Scientist: A binder at this site has to cover greasy helical surface while accommodating the charged side chains scattered around it. The target is an RNA polymerase sigma-70 region 2 domain-containing protein from Bacillota, and the binder is a 94-residue minibinder.

The target sequence is: MKHSVLSLEEYFIRTGFYDLLPLATEIAENLRFSQEEMSEAVCKVYDKFYRYPPTRNRTAWFGLVFKEKLFEARGDLLSLQSQK

The starting binder is: SNLTVAEEAEILKRLVRIFRRKGKISGWAANTLINFLYDAEAHPDDPTAKEALLFITNYLIQILEIAEADGKADEEDRAVLAELRALRADVRAR

Here is the predicted structure of the unmutated complex.
């Protein structure tokens, strides 16, 4: 049995940020980002967390980084759409 | 200009409460942001304090910039946006 598509919730579970999904959702909705952009963003947050984990106040760190990664994800997705 | 972390946090707590009152953020989100501000006050020399102040300030600015682009910003929103931009400059100068 193949499970080839991950939900937004599954991306947050697998990256270890499920507890922050409500915060992430409010940020993304207020700033008009899509669920696809959120899924890409949380994967980018995980990459930064793995390499440069926060020393304190994980939630504030997440808020800052996730917002930055939403804009990066939007840029990446727009770039892919413009490719042939 | 040249405000302390505690002074910046107090300004931001007041502005977060205005956002909550106007329905721009949920009560849950407002409480979360205010808790970040209490943490920043408790650890003003920790780099996470500046990070928290910048996150909150920029987030509130971006919410109002969207409202402005949509033609939905009222006079209070524009005044608050100006205050937030001045505060952002102060936090960045730290």
């Amino acid at each position: 049995m193949k499970h080839s598509v991950l939900s937004l919730e599954e991306y947050f579970i697998r990256t270890g940020f499920y507890d922050l999904l409500p915060l992430a959702t409010e940020i993304a909705e207020n700033l008009r980002f899509s669920q696809e952009e959120m899924s890409e963003a949380v994967c980018k947050v995980y990459d930064k967390f793995y390499r440069y984990p926060p020393t304190r106040n994980r939630t504030a760190w997440f808020g800052l980084v996730f917002k930055e990664k939403l804009f990066e994800a939007r840029g990446d997705l727009l770039s892919l759409q413009s490719q042939k | 200009s040249n405000l302390t972390v505690a002074e910046e946090a107090e300004i931001l707590k007041r502005l977060v409460r205005i956002f909550r009152r106007k329905g721009k953020i949920s009560g849950w989100a407002a409480n979360t942001l205010i808790n970040f501000l209490y943490d920043a006050e408790a650890h003003p020399d920790d780099p996470t304090a500046k990070e928290a102040l910048l996150f909150i300030t920029n987030y509130l600015i971006q919410i109002l910039e969207i409202a402005e682009a949509d033609g939905k910003a009222d006079e209070e929103d524009r005044a608050v946006l100006a205050e937030l931009r001045a505060l952002r400059a102060d936090v960045r100068a730290r």

Colleague: Every structure and binding outcome here is predicted, and none is measured. All mutations are in the binder, and each variant is built on the running best and compared with it.

Scientist: Take F36H with E51Y. Binder Phe36, in helix 2, rests on target Thr59 and Ala60, and binder Glu51, in helix 3, lies against target Leu64.

Colleague: Predicted binding is greatly reduced, so the starting design stays. The binder cannot be placed with confidence, which leaves no contacts to interpret, and neither mutation can be blamed alone.

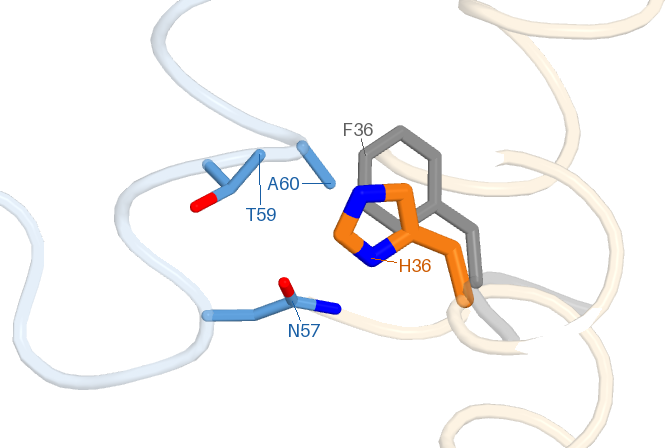
F36H, with the old side chain gray, the new one orange, and target Asn57, Thr59 and Ala60 blue. The close-ups each come from a single predicted structure, whose polar contacts are dashed; the description keeps to bonds found in a majority of the models.

Scientist: What about A29M? This helix 2 alanine only grazes target Glu26.

Colleague: It is predicted to boost binding greatly and becomes the running best. Met29 lies against target Leu23 and Glu26, and binder Tyr59 gains a hydrogen bond to the Glu26 backbone. The longer side chain probably fills space that alanine leaves empty.

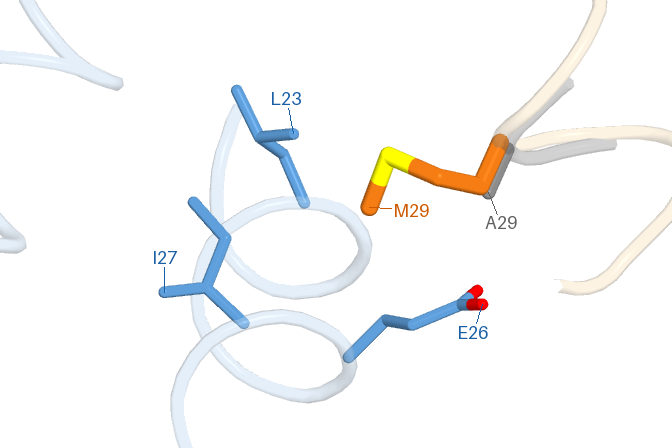
A29M beside target Leu23, Glu26 and Ile27.

Scientist: And F36I with T48E? Phe36 covers target Thr59 and Ala60, while binder Thr48, in helix 3, touches and hydrogen-bonds to target Arg56.

Colleague: The modelled interaction gets stronger, and both mutations carry forward. Ile36 contacts target Ala60. Glu48 hydrogen-bonds to the backbone of target Thr55, Arg56 and Asn57, and to the Thr55 side chain. A carboxylate suits a loop's exposed amide groups, which may explain the gain, though the two mutations' shares are unknown.

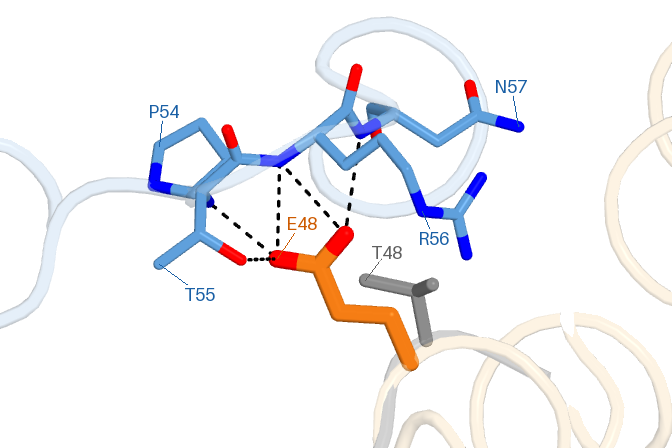
T48E beside target Pro54, Thr55, Arg56 and Asn57.

Scientist: Consider F55V with D70Q, both in helix 3. Phe55 sits against target Ile27, Gly63, Leu64 and Lys67, and binder Asp70 forms a salt bridge with target Arg32.

Colleague: This variant is a far poorer predicted binder and is dropped. Of those four target residues, Val55 reaches only Leu64, and Gln70 trades the salt bridge for a hydrogen bond. Lost packing and lost charge could both contribute.

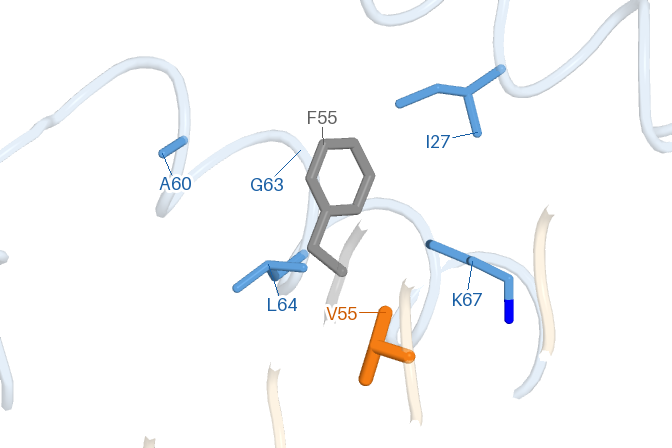
F55V among target Ile27, Gly63, Leu64 and Lys67.

Scientist: How does F55Q fare alone, against that same four-residue patch?

Colleague: It is predicted to diminish binding, so phenylalanine stays. Gln55 touches target Leu64 and hydrogen-bonds to Lys67, but that bond apparently cannot replace the ring's broad nonpolar contact.

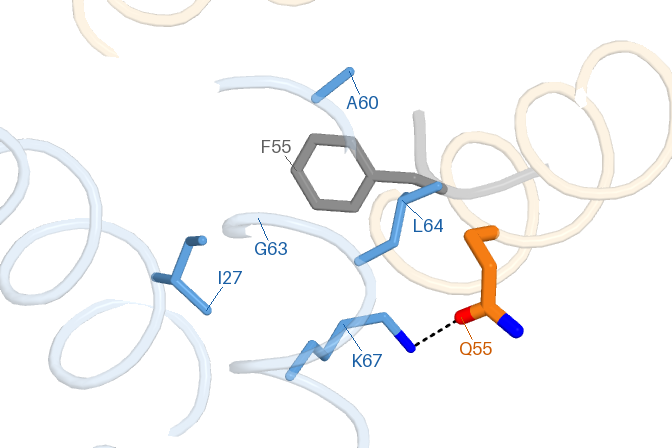
F55Q among target Ile27, Gly63, Leu64 and Lys67.

Scientist: What happens with E48K? The glutamate is hydrogen-bonded along the target loop from Thr55 to Asn57.

Colleague: The modelled interaction gets much weaker, and Glu48 is retained. Lysine makes none of those bonds and merely brushes target Arg56 and Trp61. It cannot accept hydrogen bonds from backbone amides, and the arginine probably repels it.

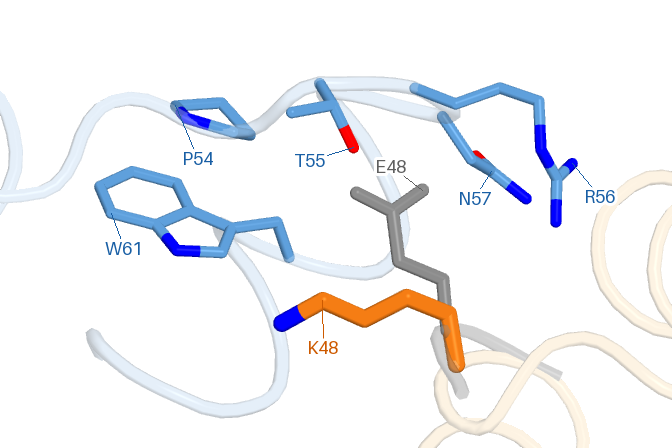
E48K with target Pro54 through Asn57 and Trp61.

Scientist: And F55Y, where the ring meets target Ile27, Gly63, Leu64 and Lys67?

Colleague: Predicted binding is reduced, so the running best stands. Tyr55 keeps three of those contacts but loses target Ile27. The added hydroxyl may shift the ring away from that nonpolar side chain.

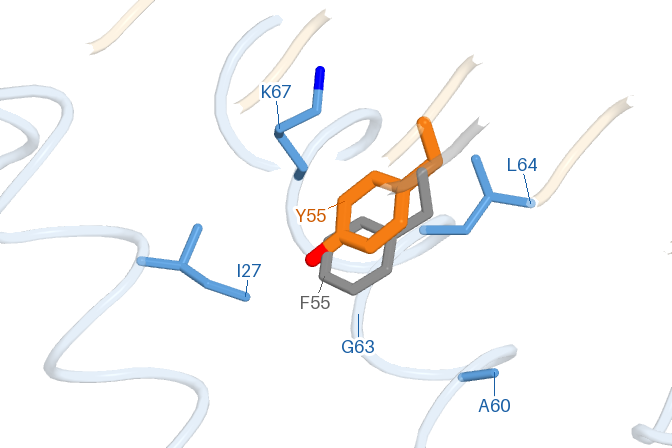
F55Y among target Ile27, Gly63, Leu64 and Lys67.

Scientist: Next is D39N with D46A. In the starting model, binder Asp39 in helix 2 and Asp46 in the following loop both form salt bridges with target Arg56, and Asp39 hydrogen-bonds to target Asn57.

Colleague: Together they are predicted to destabilize the complex severely, and neither is kept. No reliable bound arrangement emerges. Removing two negative charges near an arginine is a plausible cause, but their effects cannot be separated here.

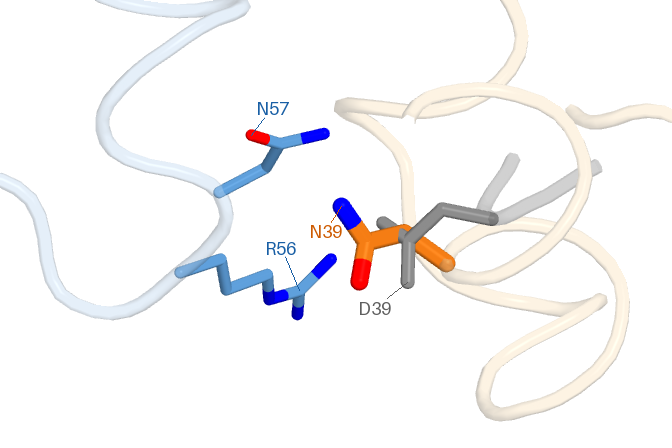
D39N beside target Arg56 and Asn57.

Scientist: What does F55H do on the patch formed by target Ile27, Gly63, Leu64 and Lys67?

Colleague: It gives a poorer predicted binder, so Phe55 remains. His55 contacts target Gly63 and Leu64 and hydrogen-bonds to the Leu64 backbone. Every replacement at this position loses target Ile27, suggesting that phenylalanine's size and nonpolar edge let it span the patch.

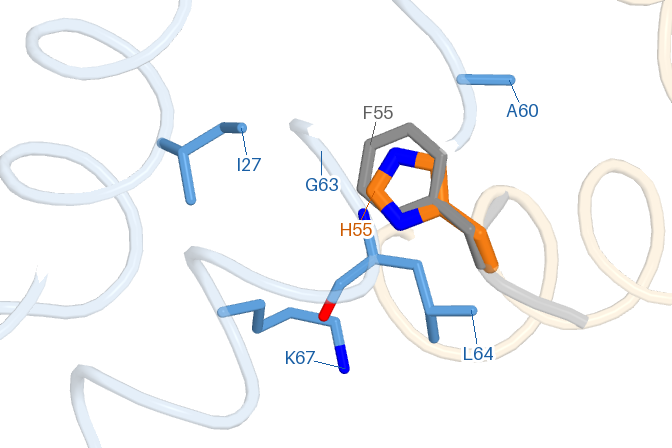
F55H among target Ile27, Gly63, Leu64 and Lys67.

Scientist: How about E51G? That helix 3 glutamate leans on target Leu64.

Colleague: Predicted binding is improved, making this the running best. Gly51 hardly reaches Leu64, so the contacts do not explain the gain. Removing a charge beside a nonpolar residue might help, even though glycine usually costs helix stability.

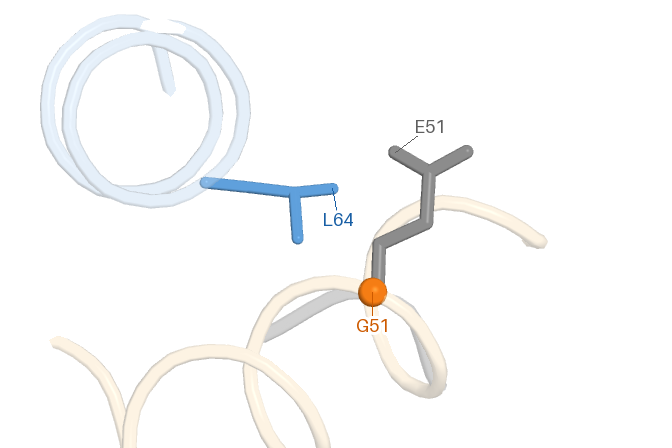
E51G beside target Leu64.

Scientist: And W28F? The tryptophan, in helix 2, lies over target Pro22 and Leu23.

Colleague: Predicted binding is essentially unchanged, and Trp28 stays. Phenylalanine touches the same two residues, so the larger ring seems to add little.

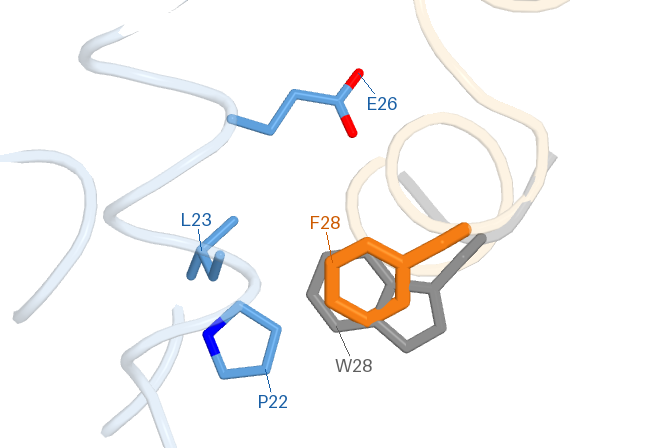
W28F near target Pro22, Leu23 and Glu26.

Scientist: What of I36S? In the running best, the isoleucine contacts target Thr59 and Ala60.

Colleague: It is predicted to destabilize the complex and is set aside. Ser36 only skims target Asn57 and Ala60, and is probably too small and polar to cover this spot.

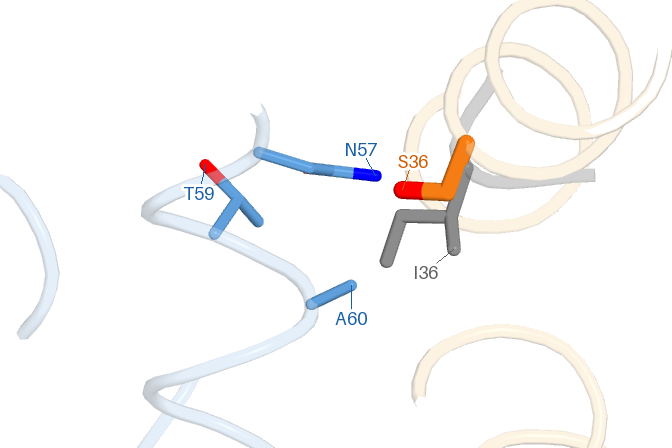
I36S near target Asn57, Thr59 and Ala60.

Scientist: Take Q62E. This helix 3 glutamine sits against target Leu31, Lys67 and Phe71 and hydrogen-bonds to the lysine.

Colleague: The modelled interaction is about as strong as before, so Gln62 remains. Glu62 keeps the packing and forms a salt bridge with target Lys67. The cost of stripping water from the charges may cancel their attraction.

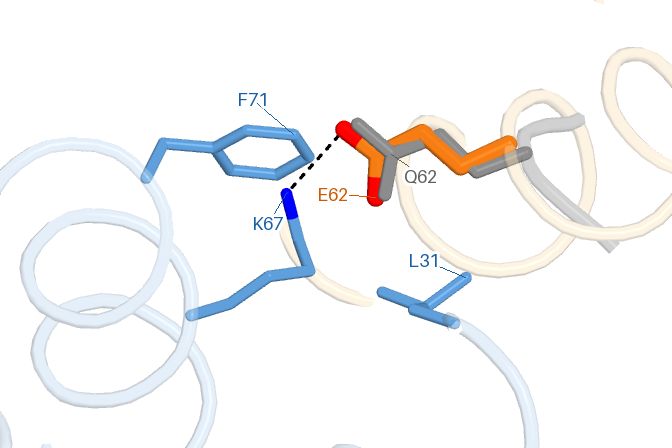
Q62E among target Leu31, Lys67 and Phe71.

Scientist: What about I36V with I66V? Ile36 meets target Thr59 and Ala60, and binder Ile66, in helix 3, meets target Leu31 and Arg32.

Colleague: The pair is predicted to diminish binding, and both isoleucines stay. Val66 keeps its partners, but Val36 loses target Thr59, and binder Tyr59 loses its packing against target Asn30. Shorter side chains probably fit less snugly, though either mutation could be responsible.

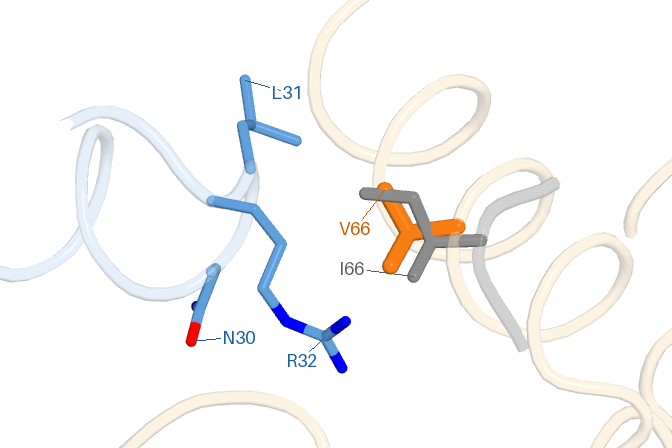
I66V beside target Asn30, Leu31 and Arg32.

Scientist: And K24Y with M29L? Lys24, in a binder loop, scarcely reaches target Asn30, while binder Met29 rests on target Leu23 and Glu26.

Colleague: This is about an equally good predicted binder, so neither mutation is adopted. Tyr24 stays at the margin. Leu29 keeps target Glu26 but loses Leu23. Another sizeable nonpolar residue may therefore serve at 29, unless the two mutations offset each other.

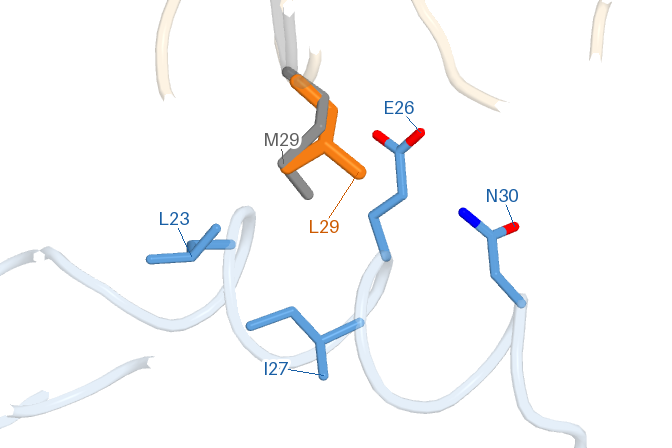
M29L near target Leu23, Glu26, Ile27 and Asn30.

Scientist: How does I25V fare? This loop isoleucine makes only glancing contact with target Glu26 and Asn30.

Colleague: Predicted binding is sharply reduced, and Ile25 is kept. Valine has no consistent target contact, and binder Glu48 loses its packing against target Thr55. Such small changes do not explain so large an effect. Perhaps isoleucine supports the binder's own shape.

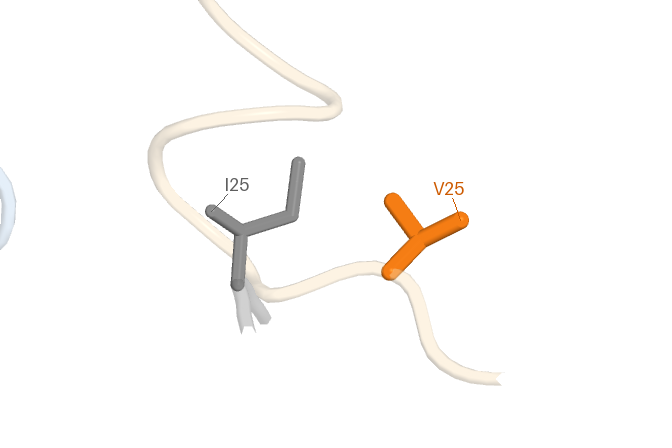
I25V, with the old binder superimposed on the new pose.

Scientist: Consider D46Q, at the loop aspartate that forms a salt bridge with target Arg56.

Colleague: The modelled interaction gets weaker, so Asp46 stays. Gln46 offers the arginine a neutral hydrogen bond, and binder Glu48 loses its bond to the backbone of target Asn57. The negative charge seems to help hold this region together.

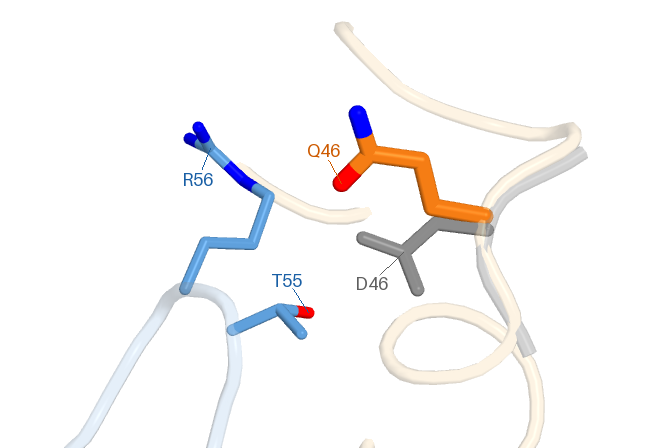
D46Q beside target Thr55 and Arg56.

Scientist: What does H43F do? The histidine, in the same binder loop, lies against target Arg56 and hydrogen-bonds to it.

Colleague: It is predicted to diminish binding greatly and is dropped. Phe43 still touches the arginine but cannot make that hydrogen bond, which suggests that the polar contact matters here.

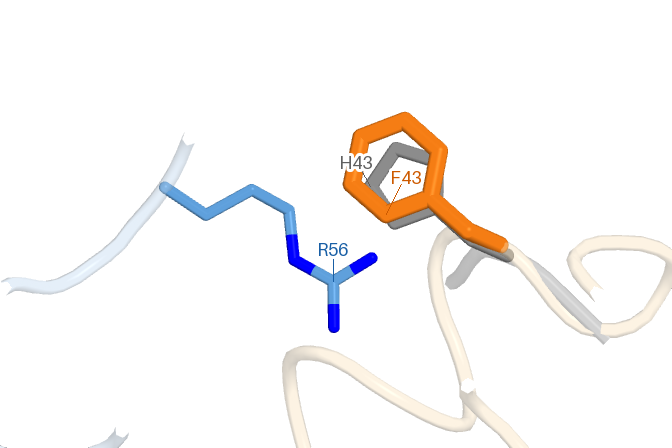
H43F beside target Arg56, with the old binder superimposed on the new pose.

Scientist: And W28N, at the tryptophan covering target Pro22 and Leu23?

Colleague: Predicted binding is about the same, so the running best stands. Asn28 makes no lasting contact with the target, implying that packing at this position contributes little.

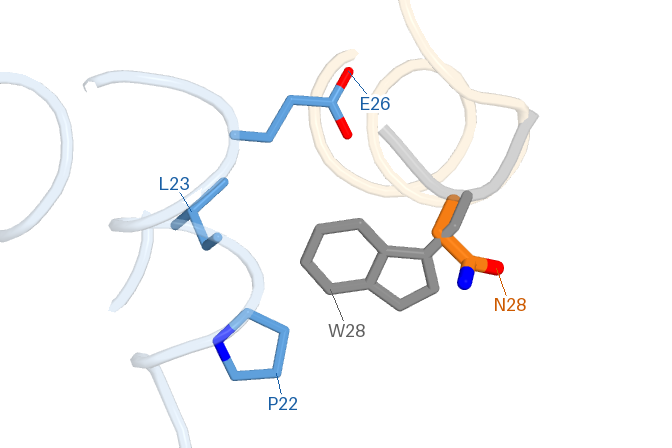
W28N near target Pro22, Leu23 and Glu26.

Scientist: Which design comes out best overall?

Colleague: The one carrying A29M, F36I, T48E and E51G. It is a far better predicted binder than the start, and its interface is modelled with confidence.

Its sequence is: SNLTVAEEAEILKRLVRIFRRKGKISGWMANTLINILYDAEAHPDDPEAKGALLFITNYLIQILEIAEADGKADEEDRAVLAELRALRADVRAR

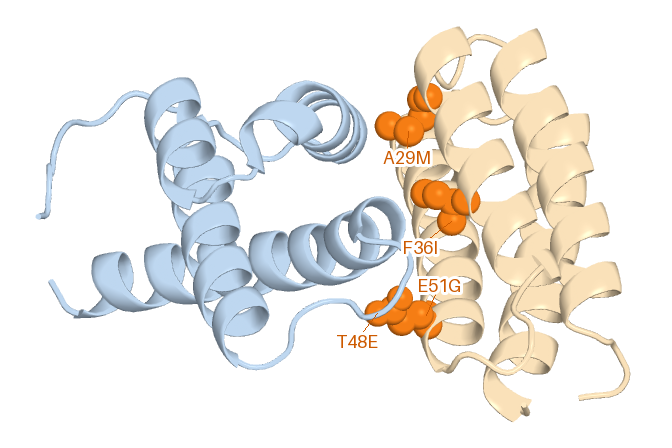
The whole final complex, with the target pale blue, the binder pale orange, and side chains that differ from the start as orange spheres.

Scientist: So what does this target want from a binder?

Colleague: At the target loop from Thr55 to Asn57, the predictions favor acidic and hydrogen-bonding partners: binder Glu48 for the backbone, and Asp46 and His43 for target Arg56. Binder Asp39 also bonds to that loop, though its separate worth is unknown.

On the target helices, they favor nonpolar coverage from binder Phe55, Ile36 and a sizeable residue such as Met29. Binder Ser26, Tyr59, Gln62, Ile63, Ile66 and Asp70 round out the interface, while position 28 is tolerant. Ile25 and Gly51 are preferred despite making little contact.

The predictions argue against a positive charge at binder position 48, a neutral residue at 46, losing the hydrogen bond at 43, shortening Ile25, and smaller or more polar replacements for Ile36 and Phe55.